# Substitutions in a minibinder for a Klebsiella LuxR-related regulator

The surface covered by the binder consisted of an exposed strand edge flanked by two largely nonpolar helical patches. It belonged to a LuxR C-terminal-related transcriptional regulator from Klebsiella, of which the sequence below may represent one domain. All structures and binding effects here were computed, and none was tested experimentally.

Target: MGPDPRNFNQRVSLGRNDLLIRTFPRYNIRLFTNDKWIEYLIKTGLRIVLIADRLAQPLALYWKHRCQQILSIIYTSDTRNEIERKIHLSFLGQKDGRGYRQKLSAQEVLVLDLLLAEKSVKEIAQELQMAEKRIYAIKLSLQNKMGGRGKLNIILSG

Starting binder, 65 residues: SINKLIADLALKEWKEYYKGRKAFFAVEQTGGSLDVLAAPRDPDDTSTKEERREFFLEIIKKSDQ

Predicted complex (target, then binder):
């Protein structure tokens, strides 16, 4: 049992225009491969902007597409002008559609989650009730979206 | 850091286009602290800046669990 996310402190309450700009991912990336983290934020009604390294872009895009409250993603590689535009639109409550890059599919997120749990392809195939050949294909697609095998390995080690 | 730049730009945007608006925004900084950058939303809202910071930090903590 936790406090009401909209009114945790009786002297503080959330308004419709309140905005949280937060780092994504923070700590363990596996915390962000399932709905738990976003379910709490949805209850707050907050407008959300993510700050993300390019390595996290495919996962951040997955969540932006799934959650209307996530208005924009500011990348560490963004220019000052891009950051200003994203902030301006977010204060207006407008969802940023510019700069679209490949997002992860739901299956790619499920496979990523199980890879982060150190499951083998065989174990993943059994858990998801899919052929191993299909898990290899999904893993390759995930790898390509992350920017190659080396970059995926950084995420998995991390 | 980019987080500080983002906080500075967000404050500039707020002051320029939204002064007098009753809204909070918070920007997570390196190391997990927050900059809370806004005026109180409601004349009856007596919360302090630190209370508002703690409120947003708790939201993030719950989200990350």
């Amino acid at each position: 049992m936790g406090p009401d996310p909209r009114n945790f402190n009786q002297r503080v309450s959330l308004g419709r225009n309140d905005l949280l700009i937060r780092t994504f991912p923070r700590y363990n990336i596996r915390l962000f491969t399932n709905d738990k983290w976003i379910e709490y934020l949805i209850k707050t009604g907050l407008r959300i902007v993510l700050i993300a390294d390019r390595l996290a872009q495919p996962l951040a895009l997955y969540w932006k597409h799934r959650c209307q409250q996530i208005l924009s993603i500011i990348y560490t590689s963004d220019t000052r002008n891009e950051i200003e535009r994203k902030i301006h639109l977010s204060f207006l409550g407008q969802k940023d559609g510019r700069g679209y890059r490949q997002k992860l599919s739901a299956q790619e997120v499920l496979v990523l989650d199980l890879l982060l749990a150190e499951k083998s392809v065989k174990e993943i195939a059994q858990e998801l009730q899919m052929a191993e050949k299909r898990i290899y294909a999904i893993k390759l697609s995930l790898q390509n979206k992350m920017g190659g095998r080396g970059k995926l390995n950084i995420i998995l080690s991390g | 850091s980019i987080n500080k730049l983002i906080a500075d730009l967000a404050l500039k945007e707020w002051k320029e286009y939204y002064k007098g608006r009753k809204a909070f925004f918070a920007v997570e900084q390196t190391g997990g602290s927050l900059d809370v950058l806004a005026a109180p939303r409601d004349p009856d809202d007596t919360s302090t800046k630190e209370e508002r910071r703690e409120f947003f930090l708790e939201i993030i903590k719950k989200s990350d669990q």

Initially, the binder's first helix lay against target I83, I87 and F91, its first strand paired with target L19 and I21, and its second helix covered target L14, Y40 and L46. Each trial modified the parent, meaning the best design so far, which was replaced only when a variant improved on it.

## Trial 1: G32→D and V36→I

Binder G32, in a loop, grazed target R26, while V36, in the second strand, had no lasting contact. The pair was predicted to stabilize binding and was carried forward as the new parent.

The binder shifted, with I36 packing against target I21 and forming backbone hydrogen bonds to it, while D32 only brushed target T23. The second strand now lined the target's edge. Isoleucine's extra carbon may have improved the fit, but neither substitution was tested alone.

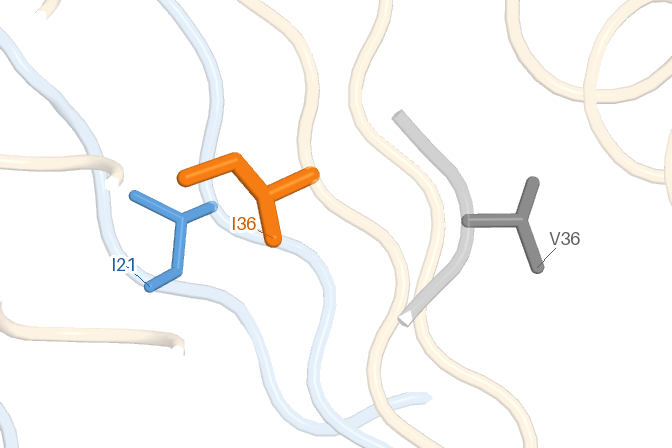
V36→I beside target I21, with the old side chain gray, the new one orange and the target blue. Here and below, any dashes link polar atoms that lie close in one sampled model; a bond that most other predictions lack is treated as absent in the text.

## Trial 2: R41→Y

Binder loop residue R41 had formed a salt bridge with target D18 at the start, but had no steady partner in the parent. The tyrosine variant's affinity was estimated to be close to the parent's, and it was not kept.

Y41 found no partner either, so this position probably contributed little in the new arrangement.

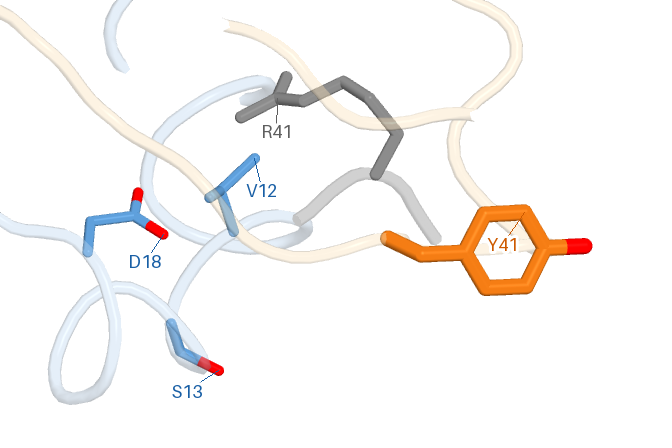
R41→Y with target V12, S13 and D18.

## Trial 3: I59→S

I59, in the binder's second helix, rested on target L46. The predicted effect of serine on binding was strongly negative.

S59 only skimmed target L14, and the binder moved, losing the salt bridges from D35 and D64 to target R26. A small polar side chain probably left a greasy patch poorly filled.

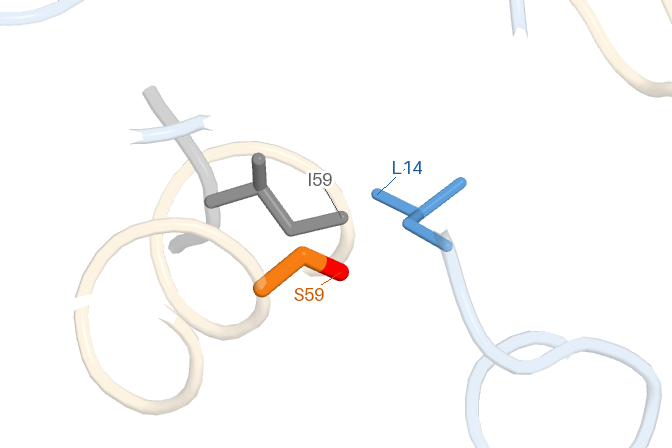
I59→S near target L14.

## Trial 4: L34→H

L34, in the binder's second strand, hydrogen-bonded through its backbone to target T23 and packed against target I51. After L34→H, the binder was expected to bind far more loosely.

No reliable bound arrangement emerged. The polar histidine ring may have fitted poorly against I51, unsettling the adjacent strand pairing.

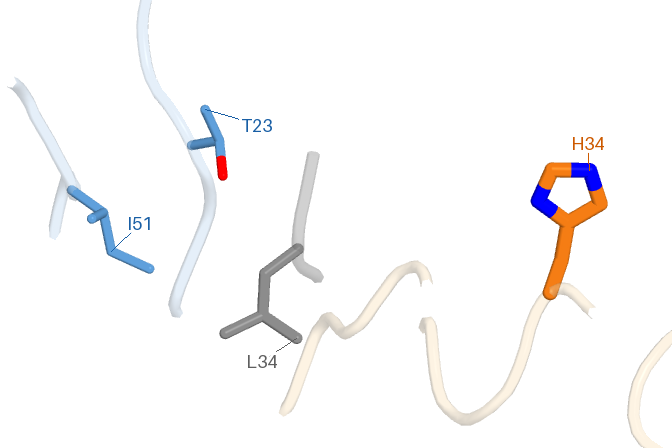
L34→H overlaid on the parent's pose, with target T23 and I51.

## Trial 5: A38→G

Binder A38, further along that strand, paired with the backbone of target L19 and touched target F91. With glycine here, predicted affinity fell sharply.

G38 held neither contact, and binder Y17 lost its hydrogen bond to the F91 backbone. Removing the methyl group probably cost both nonpolar packing and backbone rigidity.

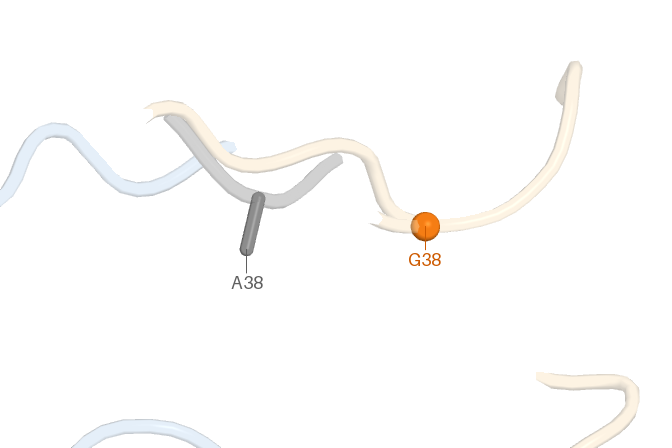
A38→G, with no target residue close enough to be drawn.

## Trial 6: A38→E

This trial put glutamate in place of the same alanine between target L19 and F91. A38→E was worth a look because it, too, impaired predicted binding, though less severely than glycine.

The binder repositioned, leaving E38 without a stable contact. A long, charged side chain was probably hard to accommodate where a methyl group had fitted.

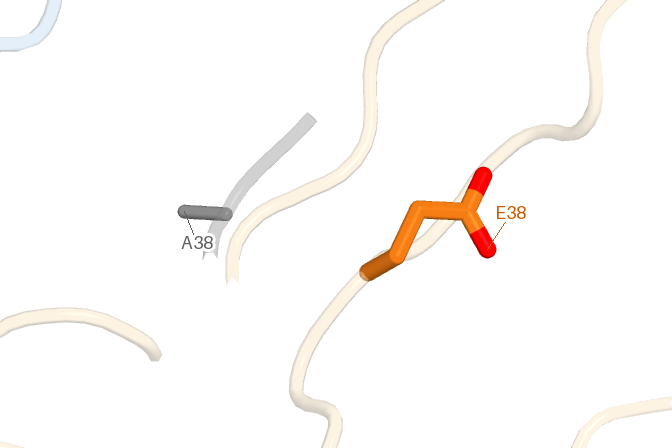
A38→E, with no target residue within drawing range.

## Trial 7: E13→V and E51→P

E13, in the binder's first helix, lay against target I87, H88 and F91, hydrogen-bonded to H88 and sat near the like-charged E84. E51, in the second helix, touched target F8. The computed verdict was neutral for binding, and the parent stayed.

In a shifted pose, V13 retained the packing, P51 lost contact, and binder Y17 gained a hydrogen bond to H88. Nonpolar contact at position 13 may have mattered more than glutamate's own hydrogen bond, although compensating effects were possible.

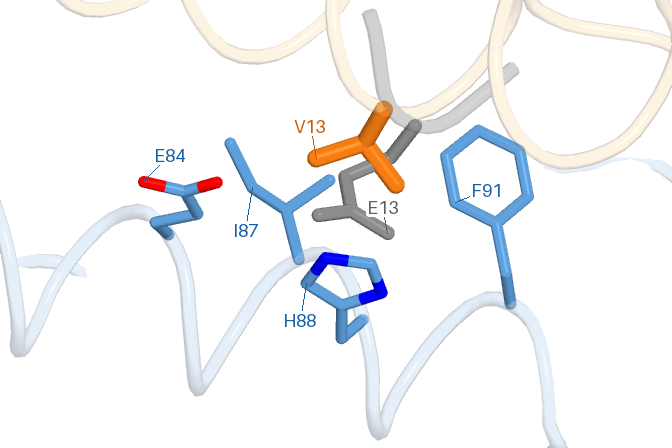
E13→V with target E84, I87, H88 and F91.

## Trial 8: E13→D

Aspartate shortened binder E13, which reached across target I87, H88 and F91, by one carbon. This variant's affinity was estimated to be far below the parent's.

Its placement on the target was uncertain. Unlike glutamate or valine, aspartate offers little nonpolar surface, and it probably held its charge too close to the hydrophobic patch.

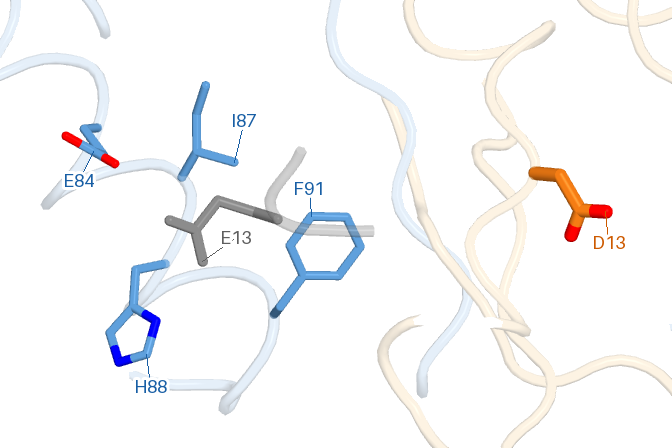
E13→D overlaid on the parent's pose, with target E84, I87, H88 and F91.

## Trial 9: Y18→K

Binder Y18, just beyond the first helix, leaned on target F91. The modelled effect of lysine was strongly negative.

K18 made no persistent contact, and as the binder shifted, L34 lost its hold on target T23 and I51. A flexible, charged chain was apparently a poor replacement for an aromatic ring against F91.

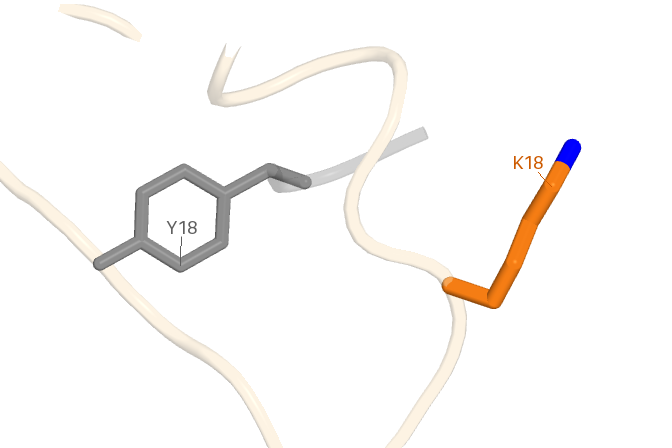
Y18→K, with no target residue near enough to appear.

## Trial 10: F55→E

F55, in the binder's second helix, covered target F8, V12 and L14. After F55→E, binding was predicted to be much looser.

The variant had no well-defined position on the target. Glutamate presumably removed a broad hydrophobic contact while placing a charge among nonpolar groups.

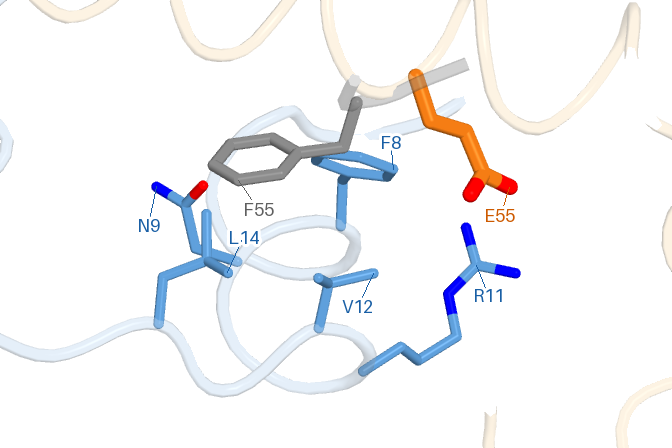
F55→E with target F8, N9, R11, V12 and L14.

## Trial 11: Y17→K and F56→M

Y17, in the binder's first helix, packed against target F91 and hydrogen-bonded to its backbone. F56, in the second helix, just reached target L20. With both substitutions, predicted affinity stayed about where it was, and neither was retained.

K17 still lay against F91 without the hydrogen bond, M56 made no steady contact, and binder A10 gained packing with target I87. Lysine's hydrocarbon stem may have preserved enough of tyrosine's contact.

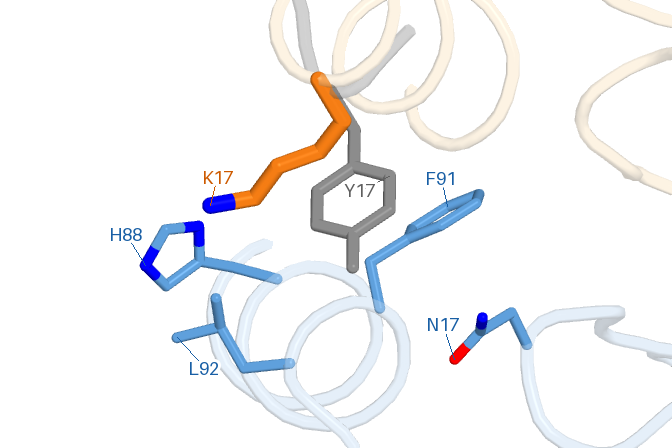
Y17→K with target N17, H88, F91 and L92.

## Trial 12: A10→W and D44→I

A10, in the binder's first helix, lightly touched target I21, I87 and F91, while loop residue D44 had no regular partner. The pair deserved attention because it greatly impaired predicted binding.

W10 packed against those three residues and target L19, I44 stayed unengaged, and binder D35 lost its salt bridge to target R26. The added packing did not explain the decline. Tryptophan may have crowded the interface, or isoleucine may have disturbed the loop.

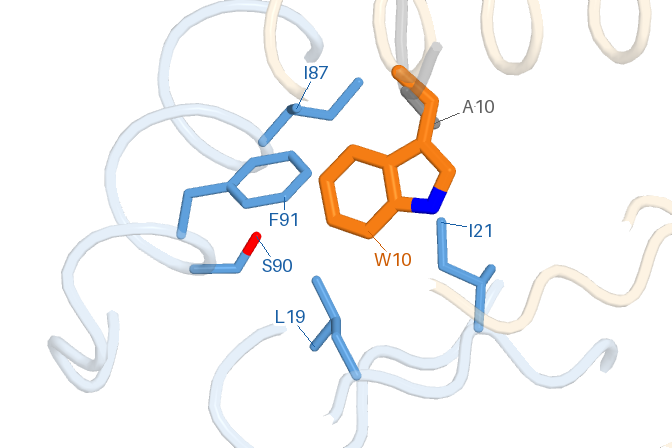
A10→W with target L19, I21, I87, S90 and F91.

## Trial 13: D45→G and E54→P

Binder loop residue D45 brushed target R11 and S13, and E54, in the second helix, grazed target F8. Together, the substitutions were predicted to be strongly destabilizing for binding.

No dependable complex was obtained. Such light contacts hardly explained the loss. Proline may have broken the helix, or glycine may have loosened the loop.

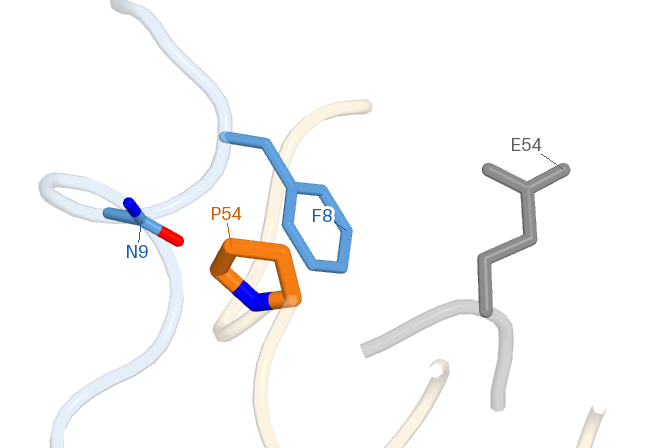
E54→P overlaid on the parent's pose, with target F8 and N9.

## Trial 14: L9→D

L9, in the binder's first helix, nestled against target R80, I83 and E84. The aspartate variant's affinity was estimated to be much lower than the parent's.

It could not be docked with confidence. Aspartate probably gave up the packing on I83 and brought a negative charge near E84, which the nearby R80 did not offset.

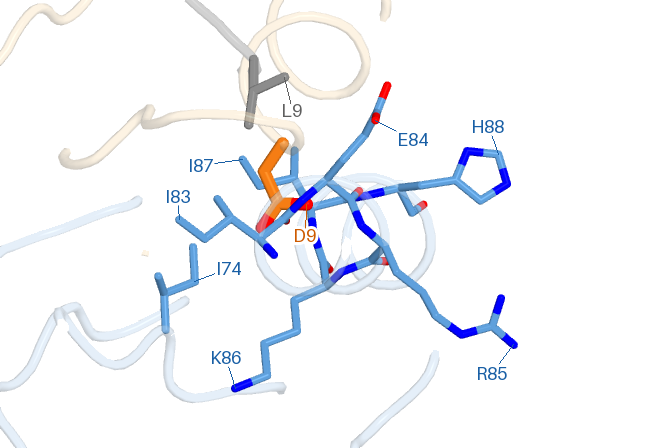
L9→D overlaid on the parent's pose, with target I74 and the stretch from I83 to H88.

## Trial 15: A38→K

Lysine replaced binder A38, the strand residue contacting target L19 and F91. The predicted effect on binding was strongly negative.

The binding geometry was left unresolved. Since both charges fared poorly here, as did glycine, the site appeared to favor a small nonpolar side chain.

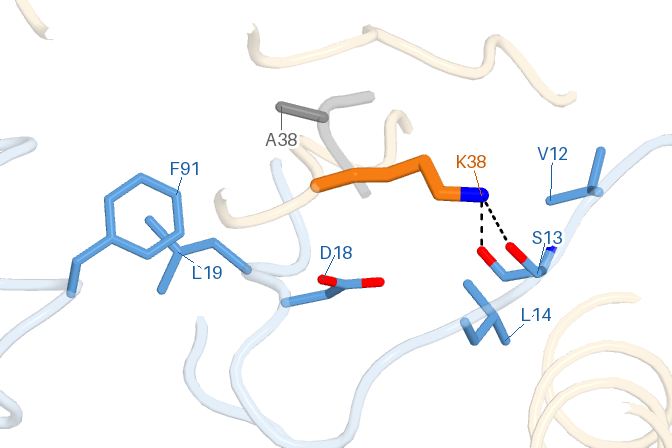
A38→K with target V12, S13, L14, D18, L19 and F91.

## Trial 16: S33→A and A38→S

Binder S33, at the start of the second strand, lightly touched target T23 and R26, while A38 met target L19 and F91. After both substitutions, the binder was expected to bind far more loosely.

The pose moved, and neither new residue kept a steady contact. A polar serine at 38 would fit that position's apparent preference for alanine, but S33→A could also have contributed.

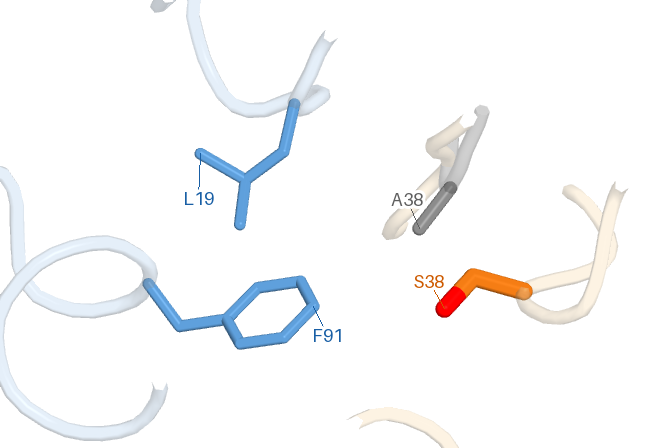
A38→S with target L19 and F91.

## Trial 17: F55→R and Q65→M

Binder F55 lay over target F8, V12 and L14, and the terminal Q65 made a glancing contact with target K36. With this pair, computed affinity fell steeply.

No convincing bound structure resulted. The earlier glutamate result suggested that losing the aromatic ring at 55 was responsible, although Q65→M was not tested separately.

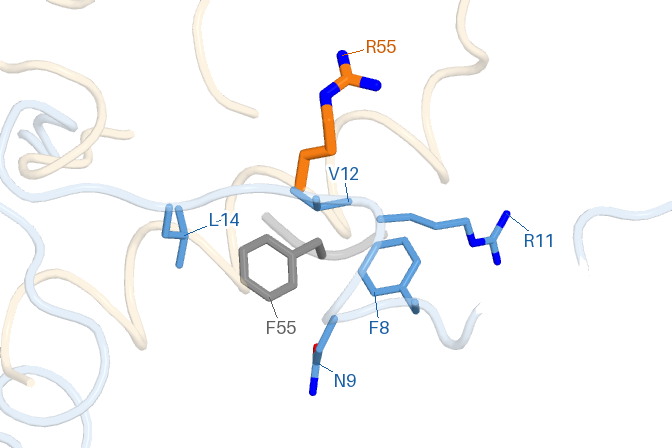
F55→R overlaid on the parent's pose, with target F8, N9, R11, V12 and L14.

## Trial 18: S33→G

Binder S33, with its faint contacts to target T23 and R26, became glycine. S33→G was worth a look because it improved predicted binding, and the variant became the parent.

G33 touched the same residues just as lightly, so local contacts did not explain the gain. Elsewhere, binder R52 gained a salt bridge with target D18, and binder F55 and E58 gained packing on target T44 and Y40, respectively, while F55 left target F8. Glycine may have eased the turn into the strand, letting the binder settle differently.

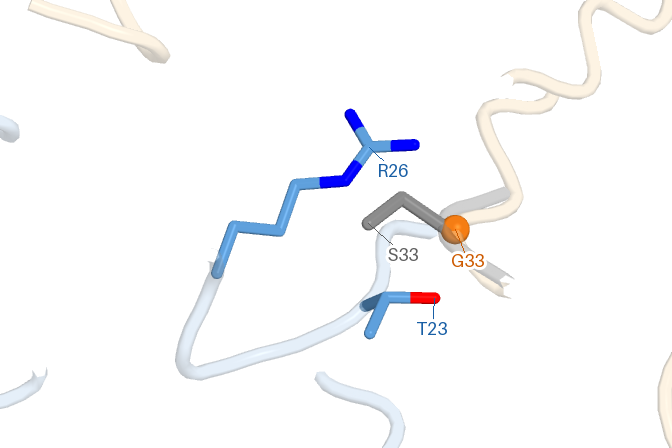
S33→G with target T23 and R26.

## The resulting design

The best design carried G32→D, S33→G and V36→I. It had a confidently modelled interface and was predicted to bind far better than the starting binder.

Final binder: SINKLIADLALKEWKEYYKGRKAFFAVEQTGDGLDILAAPRDPDDTSTKEERREFFLEIIKKSDQ

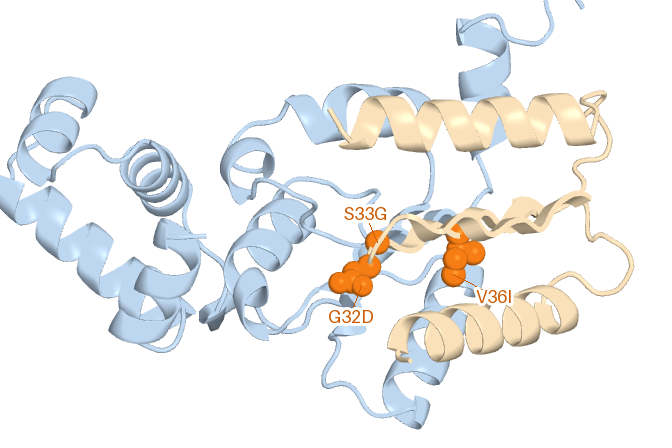
The final complex, with the target pale blue, the binder pale orange and the side chains that differ from the start as orange spheres.

## What this target wants from a binder

The predictions favored a binder strand paired with target L19, I21 and T23, carrying leucine at 34, alanine at 38 and isoleucine at 36, the last introduced together with D32. Glycine was preferred to serine at 33.

Along the binder's first helix and the following loop, they favored leucine at 9 against target I83, a side chain with some nonpolar surface at 13, and an aromatic ring at 18 against target F91. The second helix was best served by hydrophobic F55 and I59, covering target L14, L20, T44 and L46. Salt bridges from binder D35, R52 and D64 to target R22, R26 and D18 accompanied this packing, but were not tested directly.

Binder position 41 tolerated a substitution, as did 17, 51 and 56 in paired trials. The predictions argued against short polar or charged replacements at the nonpolar anchors, and against every alternative tried at 38. They also suggested caution with great bulk at 10 and proline at 54, although each was tested only alongside another substitution.